# Mutations in a minibinder against a dioxygenase beta subunit

The target was the benzoate/toluate 1,2-dioxygenase beta subunit from Novosphingobium.

Target sequence: MSQALTYEAARDLLYREALLMDSGRYAEWLALFTPDIEFWMPTWRDEVTLSDDPDRELSLIYYRGRRNLEDRIMRLQSGLSVASSPTPRVVHQVSNILVTDAELGAVSAAFTCHRFDVRMDRADVFFGRYEYRLVHAEAGWSIARKKIILLNDTIPTVVDINAI

Starting binder sequence: GNSQDVTARVYRPGSDDVALLLNMEVGRNRLNAVVYKGDDPDSEPIAESDIYRAFFLAKSQMSEDEIEEFVRQAAQQVLGTDDVDIDLEIE

Co-folded model of the target and the binder:
């Protein structure tokens, strides 16, 4: 039933996720996630401590369920976000990919996202770490959990989903 | 520096009842929030946060739109939906 995760499968999925987001191919991006996806970017409580309980502490981003991701993507596409501007140009560079538990489908990675806001003529960088749980289904590997640890939580505005 | 005290009331569409009440202090490098179910600040909080945001050192204040977006993201987390109406009182 369950398969052990290979490095190649993990790498290909993480690179595909980044490409789809960078290309604005949001329907395909959404299809990478399981229906019960947990998508989480915790806050920092202080200079060294991440929040660790999304049931009792607010997060920078926390979605449970693919429907919530879909609703967020629809808001991004409609221009109803706080910025109300054209979608910025983004590119994600994903590196240091390690399968940390092949049986559980655990993967860690580093990321850097470069974002260019064409209207404001401003470039921003967001960087940190990803922690994934991947599961195998009939269509291949899917993302059941994505945790984003934003290391430079000094951000120029409210962060949007396409920059992390 | 200066901080803003924010009271946010969150309503589900078509409801007169407050679904969430947020009491917030928004400062230069920190955001504190206490979240209640319903319009009852004497009740037990259902979520709390003390958020360190070094980002605020580069800005003097969050705009009302930025505060509203933060509250909407909190509603997404706590209620499971961002389809809400938000009423802000900023002091």
């Amino acid at each position: 039933m369950s398969q052990a995760l290979t490095y190649e499968a993990a790498r290909d999925l993480l690179y595909r996720e980044a490409l789809l987001m960078d290309s604005g191919r949001y329907a395909e991006w959404l299809a990478l996630f399981t229906p019960d996806i947990e998508f989480w970017m915790p806050t920092w409580r202080d200079e060294v401590t991440l929040s660790d309980d999304p049931d009792r502490e607010l997060s920078l981003i926390y979605y449970r369920g693919r429907r919530n991701l879909e609703d967020r993507i629809m808001r991004l596409q409609s221009g109803l976000s706080v910025a109300s501007s054209p979608t910025p140009r983004v590119v994600h560079q994903v590196s240091n990919i390690l399968v940390t538990d092949a049986e559980l489908g655990a993967v860690s990675a580093a990321f850097t996202c470069h974002r260019f806001d064409v209207r404001m003529d401003r470039a921003d960088v967001f960087f940190g770490r990803y922690e994934y749980r991947l599961v195998h289904a009939e269509a291949g590997w899917s993302i059941a959990r994505k945790k984003i640890i934003l290391l430079n939580d000094t951000i120029p505005t409210v962060v949007d989903i396409n920059a992390i | 520096g200066n901080s803003q005290d924010v009271t946010a009331r969150v309503y589900r569409p078509g409801s007169d009842d407050v679904a969430l009440l947020l009491n917030m202090e928004v400062g230069r490098n920190r955001l504190n929030a206490v979240v209640y179910k319903g319009d009852d600040p004497d009740s037990e909080p259902i979520a709390e946060s003390d958020i360190y945001r070094a980002f605020f050192l580069a800005k003097s204040q969050m705009s009302e739109d930025e505060i509203e977006e933060f509250v909407r993201q909190a509603a997404q987390q706590v209620l499971g939906t961002d389809d809400v109406d938000i009423d802000l009182e900023i002091e």

All structures and effects on binding were predicted computationally, and none was measured.

## Strand 4, helix 1 and the connecting loop

Design 1 introduced S49D and Q76R into the starting binder, the initial baseline. S49, on strand 4, lay against target L58, while Q76, on helix 1, touched target Y63 and hydrogen-bonded to target N68. The pair was predicted to make the binder far less potent. The variant could not be placed reliably on the target. Charge may be unwelcome at either site, but the two effects were not separated.

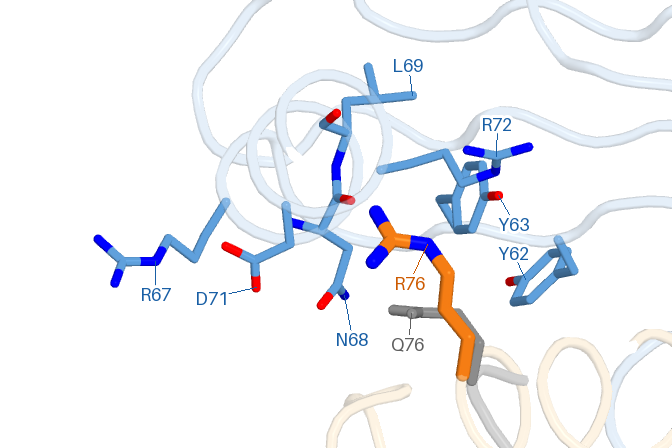
Q76R laid onto the baseline pose near target Y63, N68 and R72, with the old side chain gray, the new one orange and target residues blue. Dashes in these pictures mark polar contacts in a single prediction; the text goes by what most predictions agree on, which may be fewer bonds.

Design 2 carried Q77A. This helix glutamine had hydrogen-bonded to the backbone of target P54, E57 and S59 and rested against target L58, S59 and Y62. The variant showed much poorer predicted binding, and no dependable pose emerged. An alanine side chain cannot form hydrogen bonds, which suggests that the glutamine amide anchored the helix to this target loop.

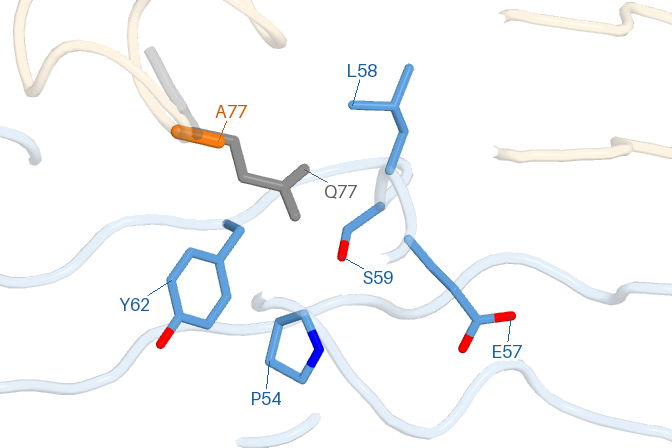
Q77A laid onto the baseline pose beside target P54, E57, L58, S59 and Y62.

Design 3 placed D65V at a helix position with no persistent target contact. Predicted affinity stayed close to that of the baseline, which was kept. Valine also formed no lasting contact, consistent with a position outside the interface.

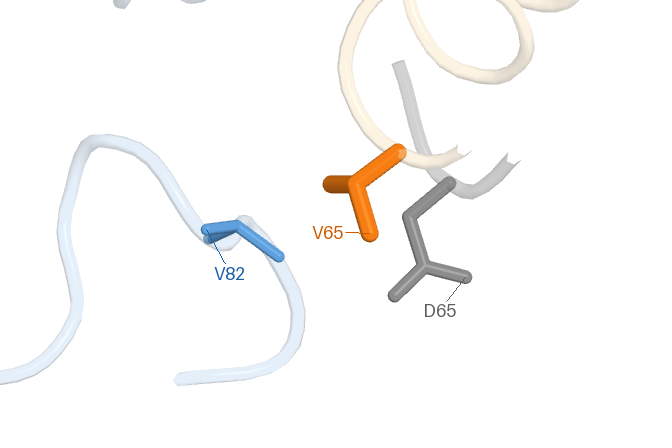
D65V with target V82.

Design 4 combined S49W and I51W on strand 4, where the original residues touched target L58 and T43, respectively. The modelled complex appeared far less stable than the baseline, and its arrangement was uncertain. Two tryptophans probably needed more room than this face of the strand offered.

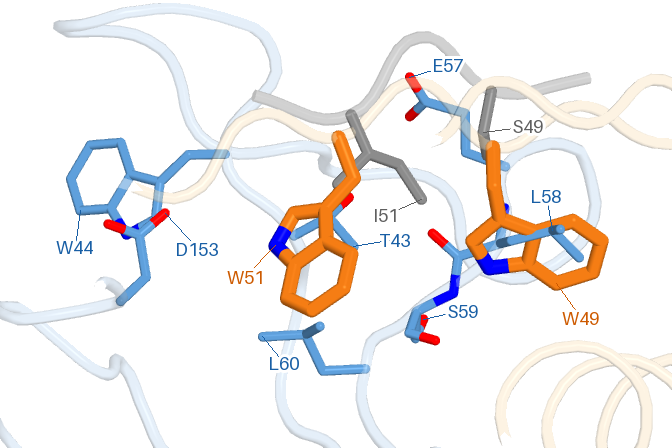
S49W and I51W laid onto the baseline pose near target T43, W44, L58 and L60.

Design 5 made F55E and L57G in the connecting loop. F55 had rested on target T154 and I155, whereas L57 had no regular partner. The predicted interaction lost strength against the baseline. The binder adopted a different pose, in which neither new residue held a contact. Loss of hydrophobic packing, added flexibility from glycine, or both may have been responsible.

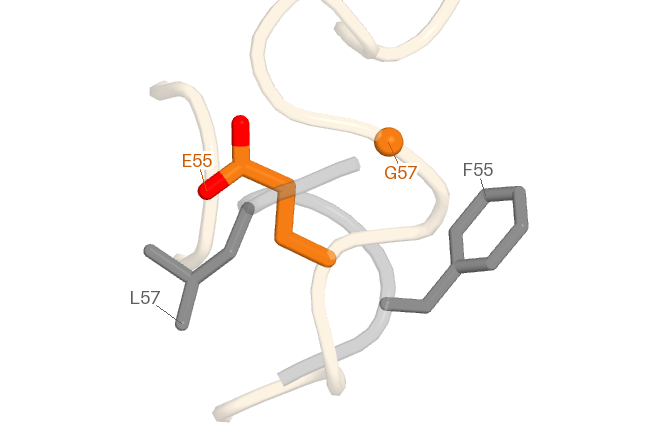
F55E and L57G, with the old binder laid onto the new pose.

Design 6 changed the same residues with F55I and L57M, again replacing the ring that touched target T154 and I155. These mutations rendered the binder more potent in the prediction, and the design became the baseline. I55 lay against target I155 and formed a backbone hydrogen bond with target D153, while M57 had no consistent contact. Isoleucine may have preserved hydrophobic packing while letting the backbones meet, although neither mutation was tested alone.

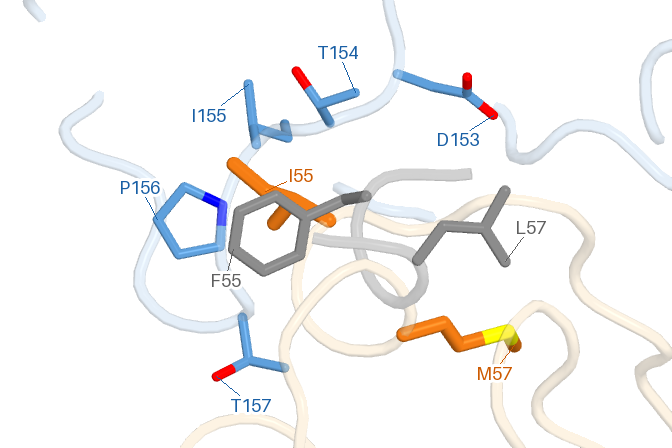
F55I and L57M near target D153, T154 and I155.

## The surface around target L58 and Y63

Design 7 carried S49T. In the new baseline, S49 both touched target L58 and hydrogen-bonded to its backbone. The variant showed poorer computed binding. T49 kept the packing but lacked the hydrogen bond, and binder Y52 lost its backbone bond to target W44, although new contacts appeared elsewhere. Even one added methyl group seemed to disturb how the strand sat.

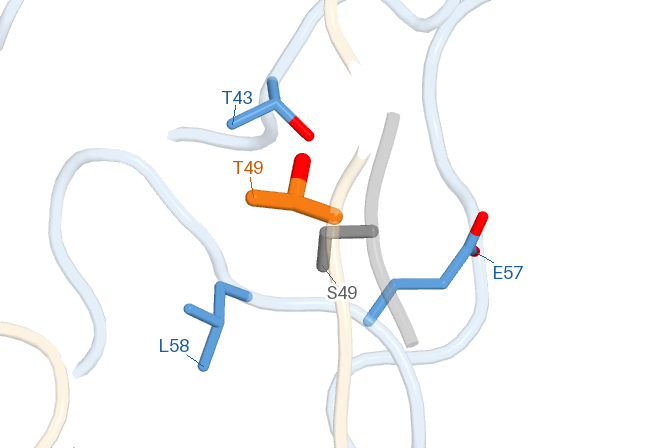
S49T with target T43, E57 and L58.

Design 8 introduced Q73E, at a helix residue that only grazed target L60, I61, Y62 and Y63. Predicted affinity declined from the baseline. In a shifted pose, E73 hydrogen-bonded to target Y63 and formed salt bridges with target R72 and R75. These apparently favorable contacts did not explain the decline, though stripping water from a carboxylate can cost more than its new bonds return.

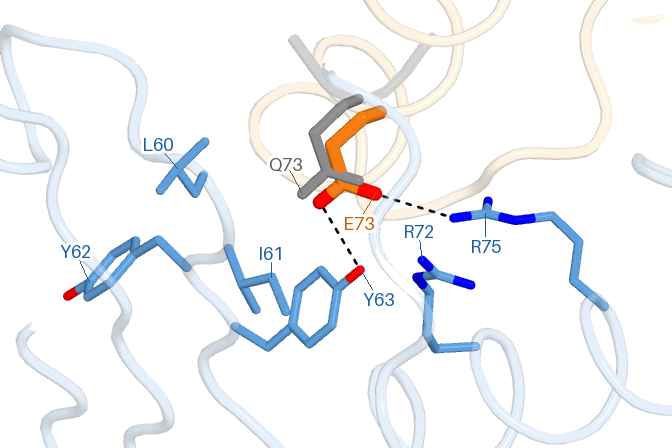
Q73E near target Y63, R72 and R75.

Design 9 paired S49W with R53K. S49 had bonded to the backbone of target L58, and R53, in the loop, had lightly brushed target D153 and T154. With both mutations, the modelled complex appeared much less stable than the baseline. No reliable pose was found. Crowding at position 49 would agree with the threonine result, but a contribution from R53K could not be excluded.

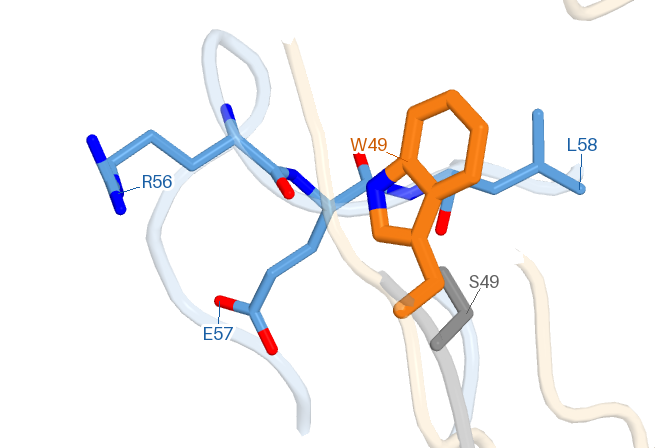
S49W with target R56, E57 and L58.

Design 10 made Q76L, replacing the glutamine that touched target Y63 and hydrogen-bonded to target N68. The computed interaction was weaker than the baseline's. Leucine contacted both residues without the hydrogen bond, and the pose shifted. A neutral polar side chain may suit this site better, though the decline could not be assigned to that bond alone.

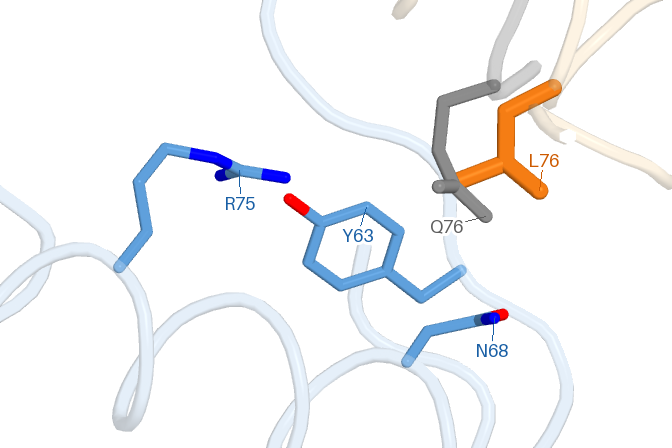
Q76L with target Y63, N68 and R75.

Design 11 carried Q73F, where glutamine made only glancing contact with the target strand from L60 to Y63. The mutation was predicted to leave the binder far less potent. The binder had no well-defined placement. A rigid ring without a polar group may be poorly suited to a site bordered by target R72 and R75.

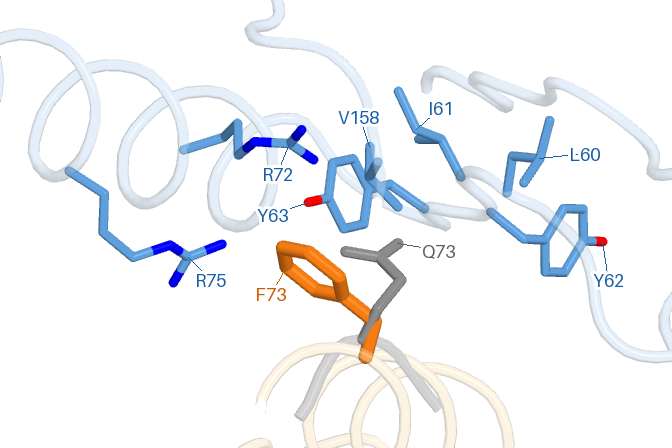
Q73F near target L60, Y63, R72 and R75.

## Contacts along the target loops

Design 12 introduced E66R, at a helix residue that just reached target T157. The variant showed poorer predicted binding. R66 gained a hydrogen bond to target T157, so the contacts did not account for the result. Reversing the charge may have carried a cost of its own.

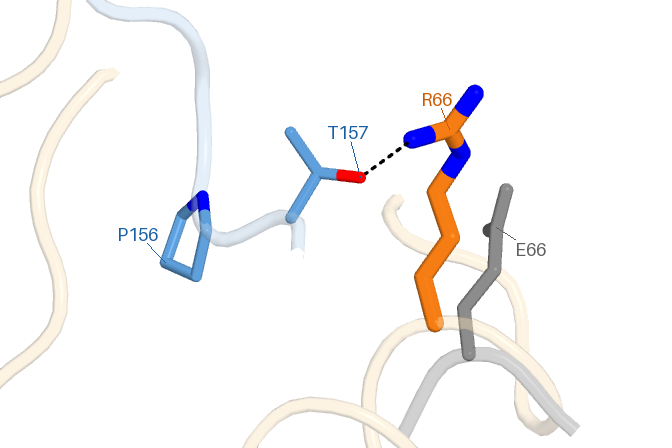
E66R with target P156 and T157.

Design 13 made D50S on strand 4, where aspartate had marginal contact with target W44 and R45. Predicted affinity improved, and the mutation joined F55I and L57M in the baseline. Serine touched the same residues just as lightly, and binder Q76 lost its hydrogen bond to target N68, leaving no contact to explain the gain. One possibility is reduced repulsion from the acidic target residues D46 and E47.

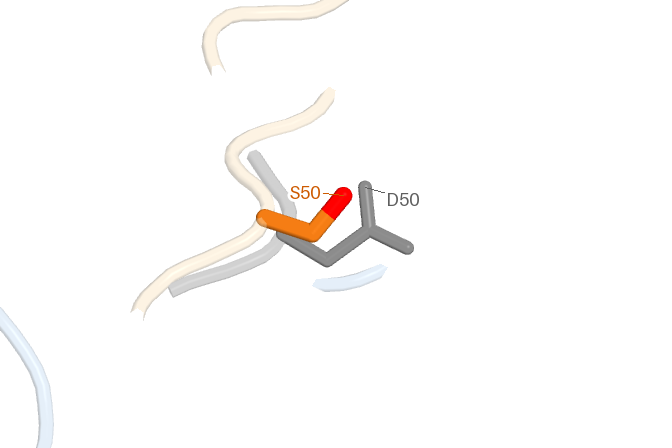
D50S on the binder.

Design 14 carried I51L, at the strand residue lying against target T43. The modelled complex appeared far less stable than the baseline. Leucine retained that contact and reached target L60, but binder A47 lost contact with target R56, and binder S49 lost its bond to the target L58 backbone. The β-branched shape of isoleucine, which favors strands, may have helped to hold its neighbors in place.

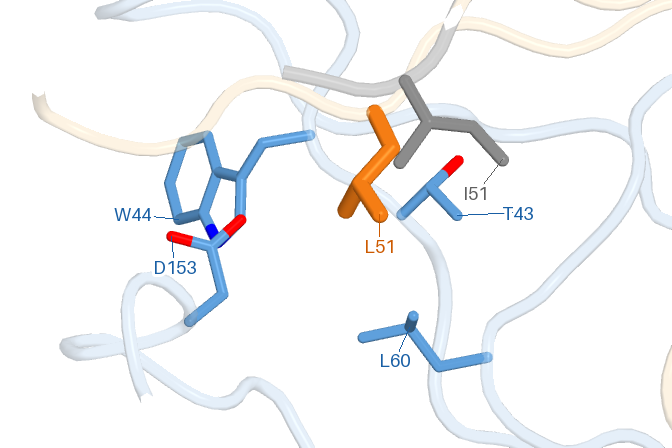
I51L with target T43, W44, L60 and D153.

Design 15 combined P45E and E66Y. P45, in a loop, had no sustained target contact, and E66 skimmed target P156 and T157. The predicted interaction lost much of its strength against the baseline. E45 remained unengaged, while Y66 settled against target T157 and V158. The pose shifted, and binder S49 and Y52 lost their bonds to the target backbone. These losses probably outweighed the new packing, although either mutation could have caused them.

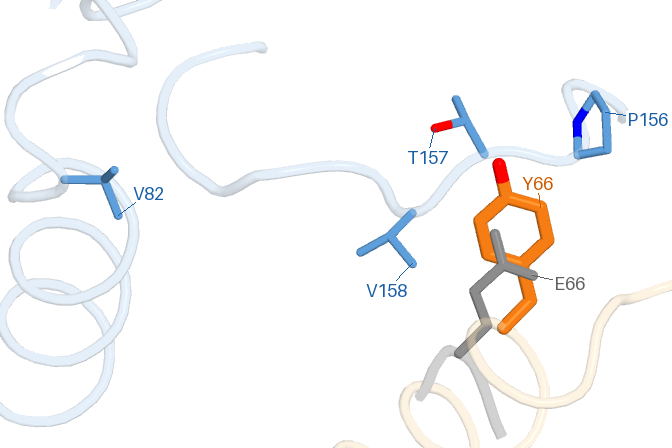
E66Y with target V82, P156, T157 and V158.

Design 16 paired R53S with Q73Y. In this baseline, R53 grazed target I155 and Q73 rested on target L60. The pair rendered the binder less potent in the prediction. S53 made only faint contacts with target D153 to I155, while Y73 hydrogen-bonded to target R72 and lay against it and target P156. The hydroxyl may have made this ring more tolerable than phenylalanine, but R53S and the changed baseline confounded the comparison.

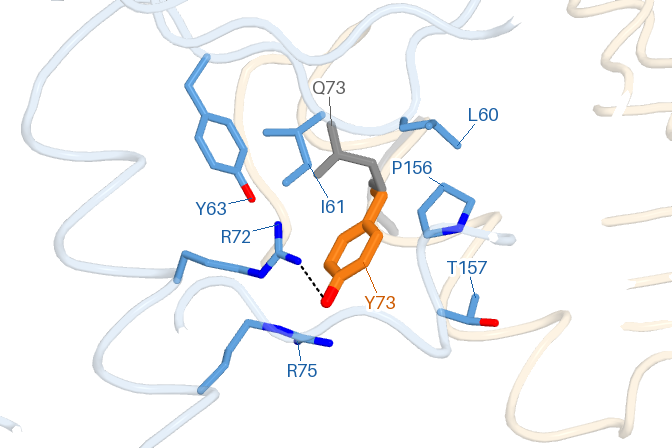
Q73Y near target L60, R72 and P156.

Design 17 introduced V78F, at a helix residue that scarcely reached target L58. The variant showed better predicted binding and became the baseline. F78 packed against target L58, as did binder I51, while binder A74 lost that contact. Binder Q77 gained a further hydrogen bond to target S59. The larger side chain probably covered hydrophobic surface that valine was too short to bury.

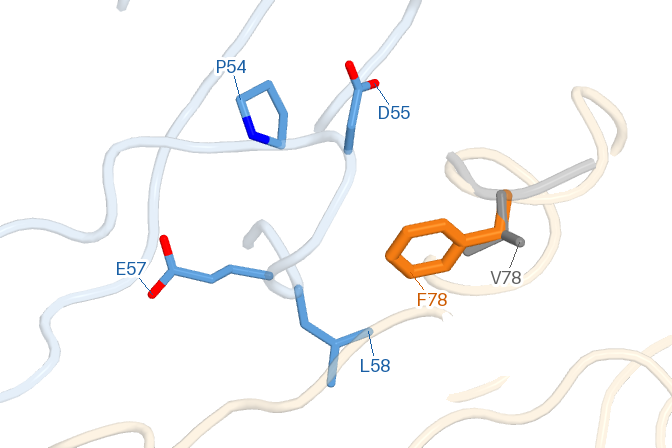
V78F with target P54, D55, E57 and L58.

Design 18 made E48P on strand 4, where the backbone of E48 hydrogen-bonded to that of target R56. Predicted affinity fell far below the baseline. Proline only brushed target R56, and binder R30 and S49 also lost bonds to the target backbone, although other contacts formed. Proline lacks an amide hydrogen and restricts the chain's shape, so it probably disrupted the backbone pairing.

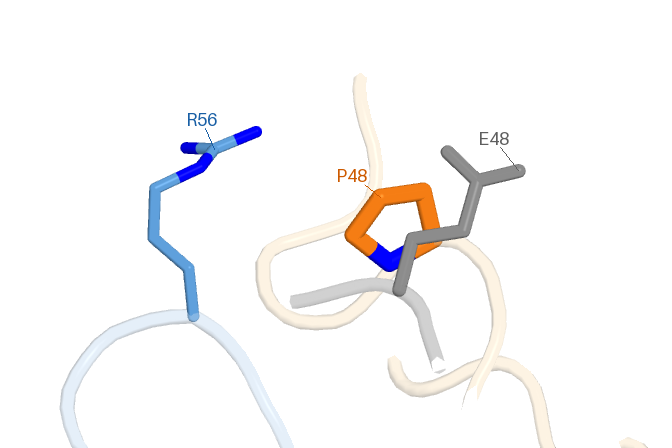
E48P with target R56.

## The complete interface

The best binder was design 17, carrying D50S, F55I, L57M and V78F. Its predicted binding was far better than that of the starting binder, and its interface was modelled with confidence.

Final binder sequence: GNSQDVTARVYRPGSDDVALLLNMEVGRNRLNAVVYKGDDPDSEPIAESSIYRAIFMAKSQMSEDEIEEFVRQAAQQFLGTDDVDIDLEIE

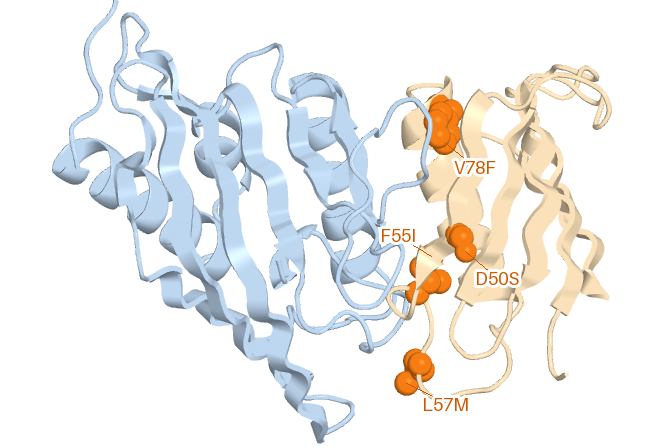
The whole final complex, with the target pale blue, the binder pale orange and side chains that differ from the start as orange spheres.

The predictions favored a binder that surrounds target L58 and hydrogen-bonds to the backbone around it. Binder V35, I51, F70 and F78 supplied the hydrophobic cover, with phenylalanine preferred to valine at 78 and isoleucine to leucine at 51. The hydrogen bonds called for glutamine at 77, a small serine at 49 and a residue able to pair its backbone at 48. Binder Y52 extended this pairing to target W44.

Around that center, the predictions favored neutral glutamines at binder positions 73 and 76, and serine over aspartate at 50. Isoleucine at 55 with methionine at 57 was the best loop combination tried, and I55 lay against target L60 in the final model. Binder E69 and D82 formed salt bridges with target R75 but were never varied.

The predictions disfavored shortening binder Q77, enlarging S49, placing proline at 48, reversing the charge at 66, and putting glutamate or phenylalanine at 73. Extra contacts were a poor guide to predicted affinity, especially when strand 4 lost its hydrogen bonds to the target backbone.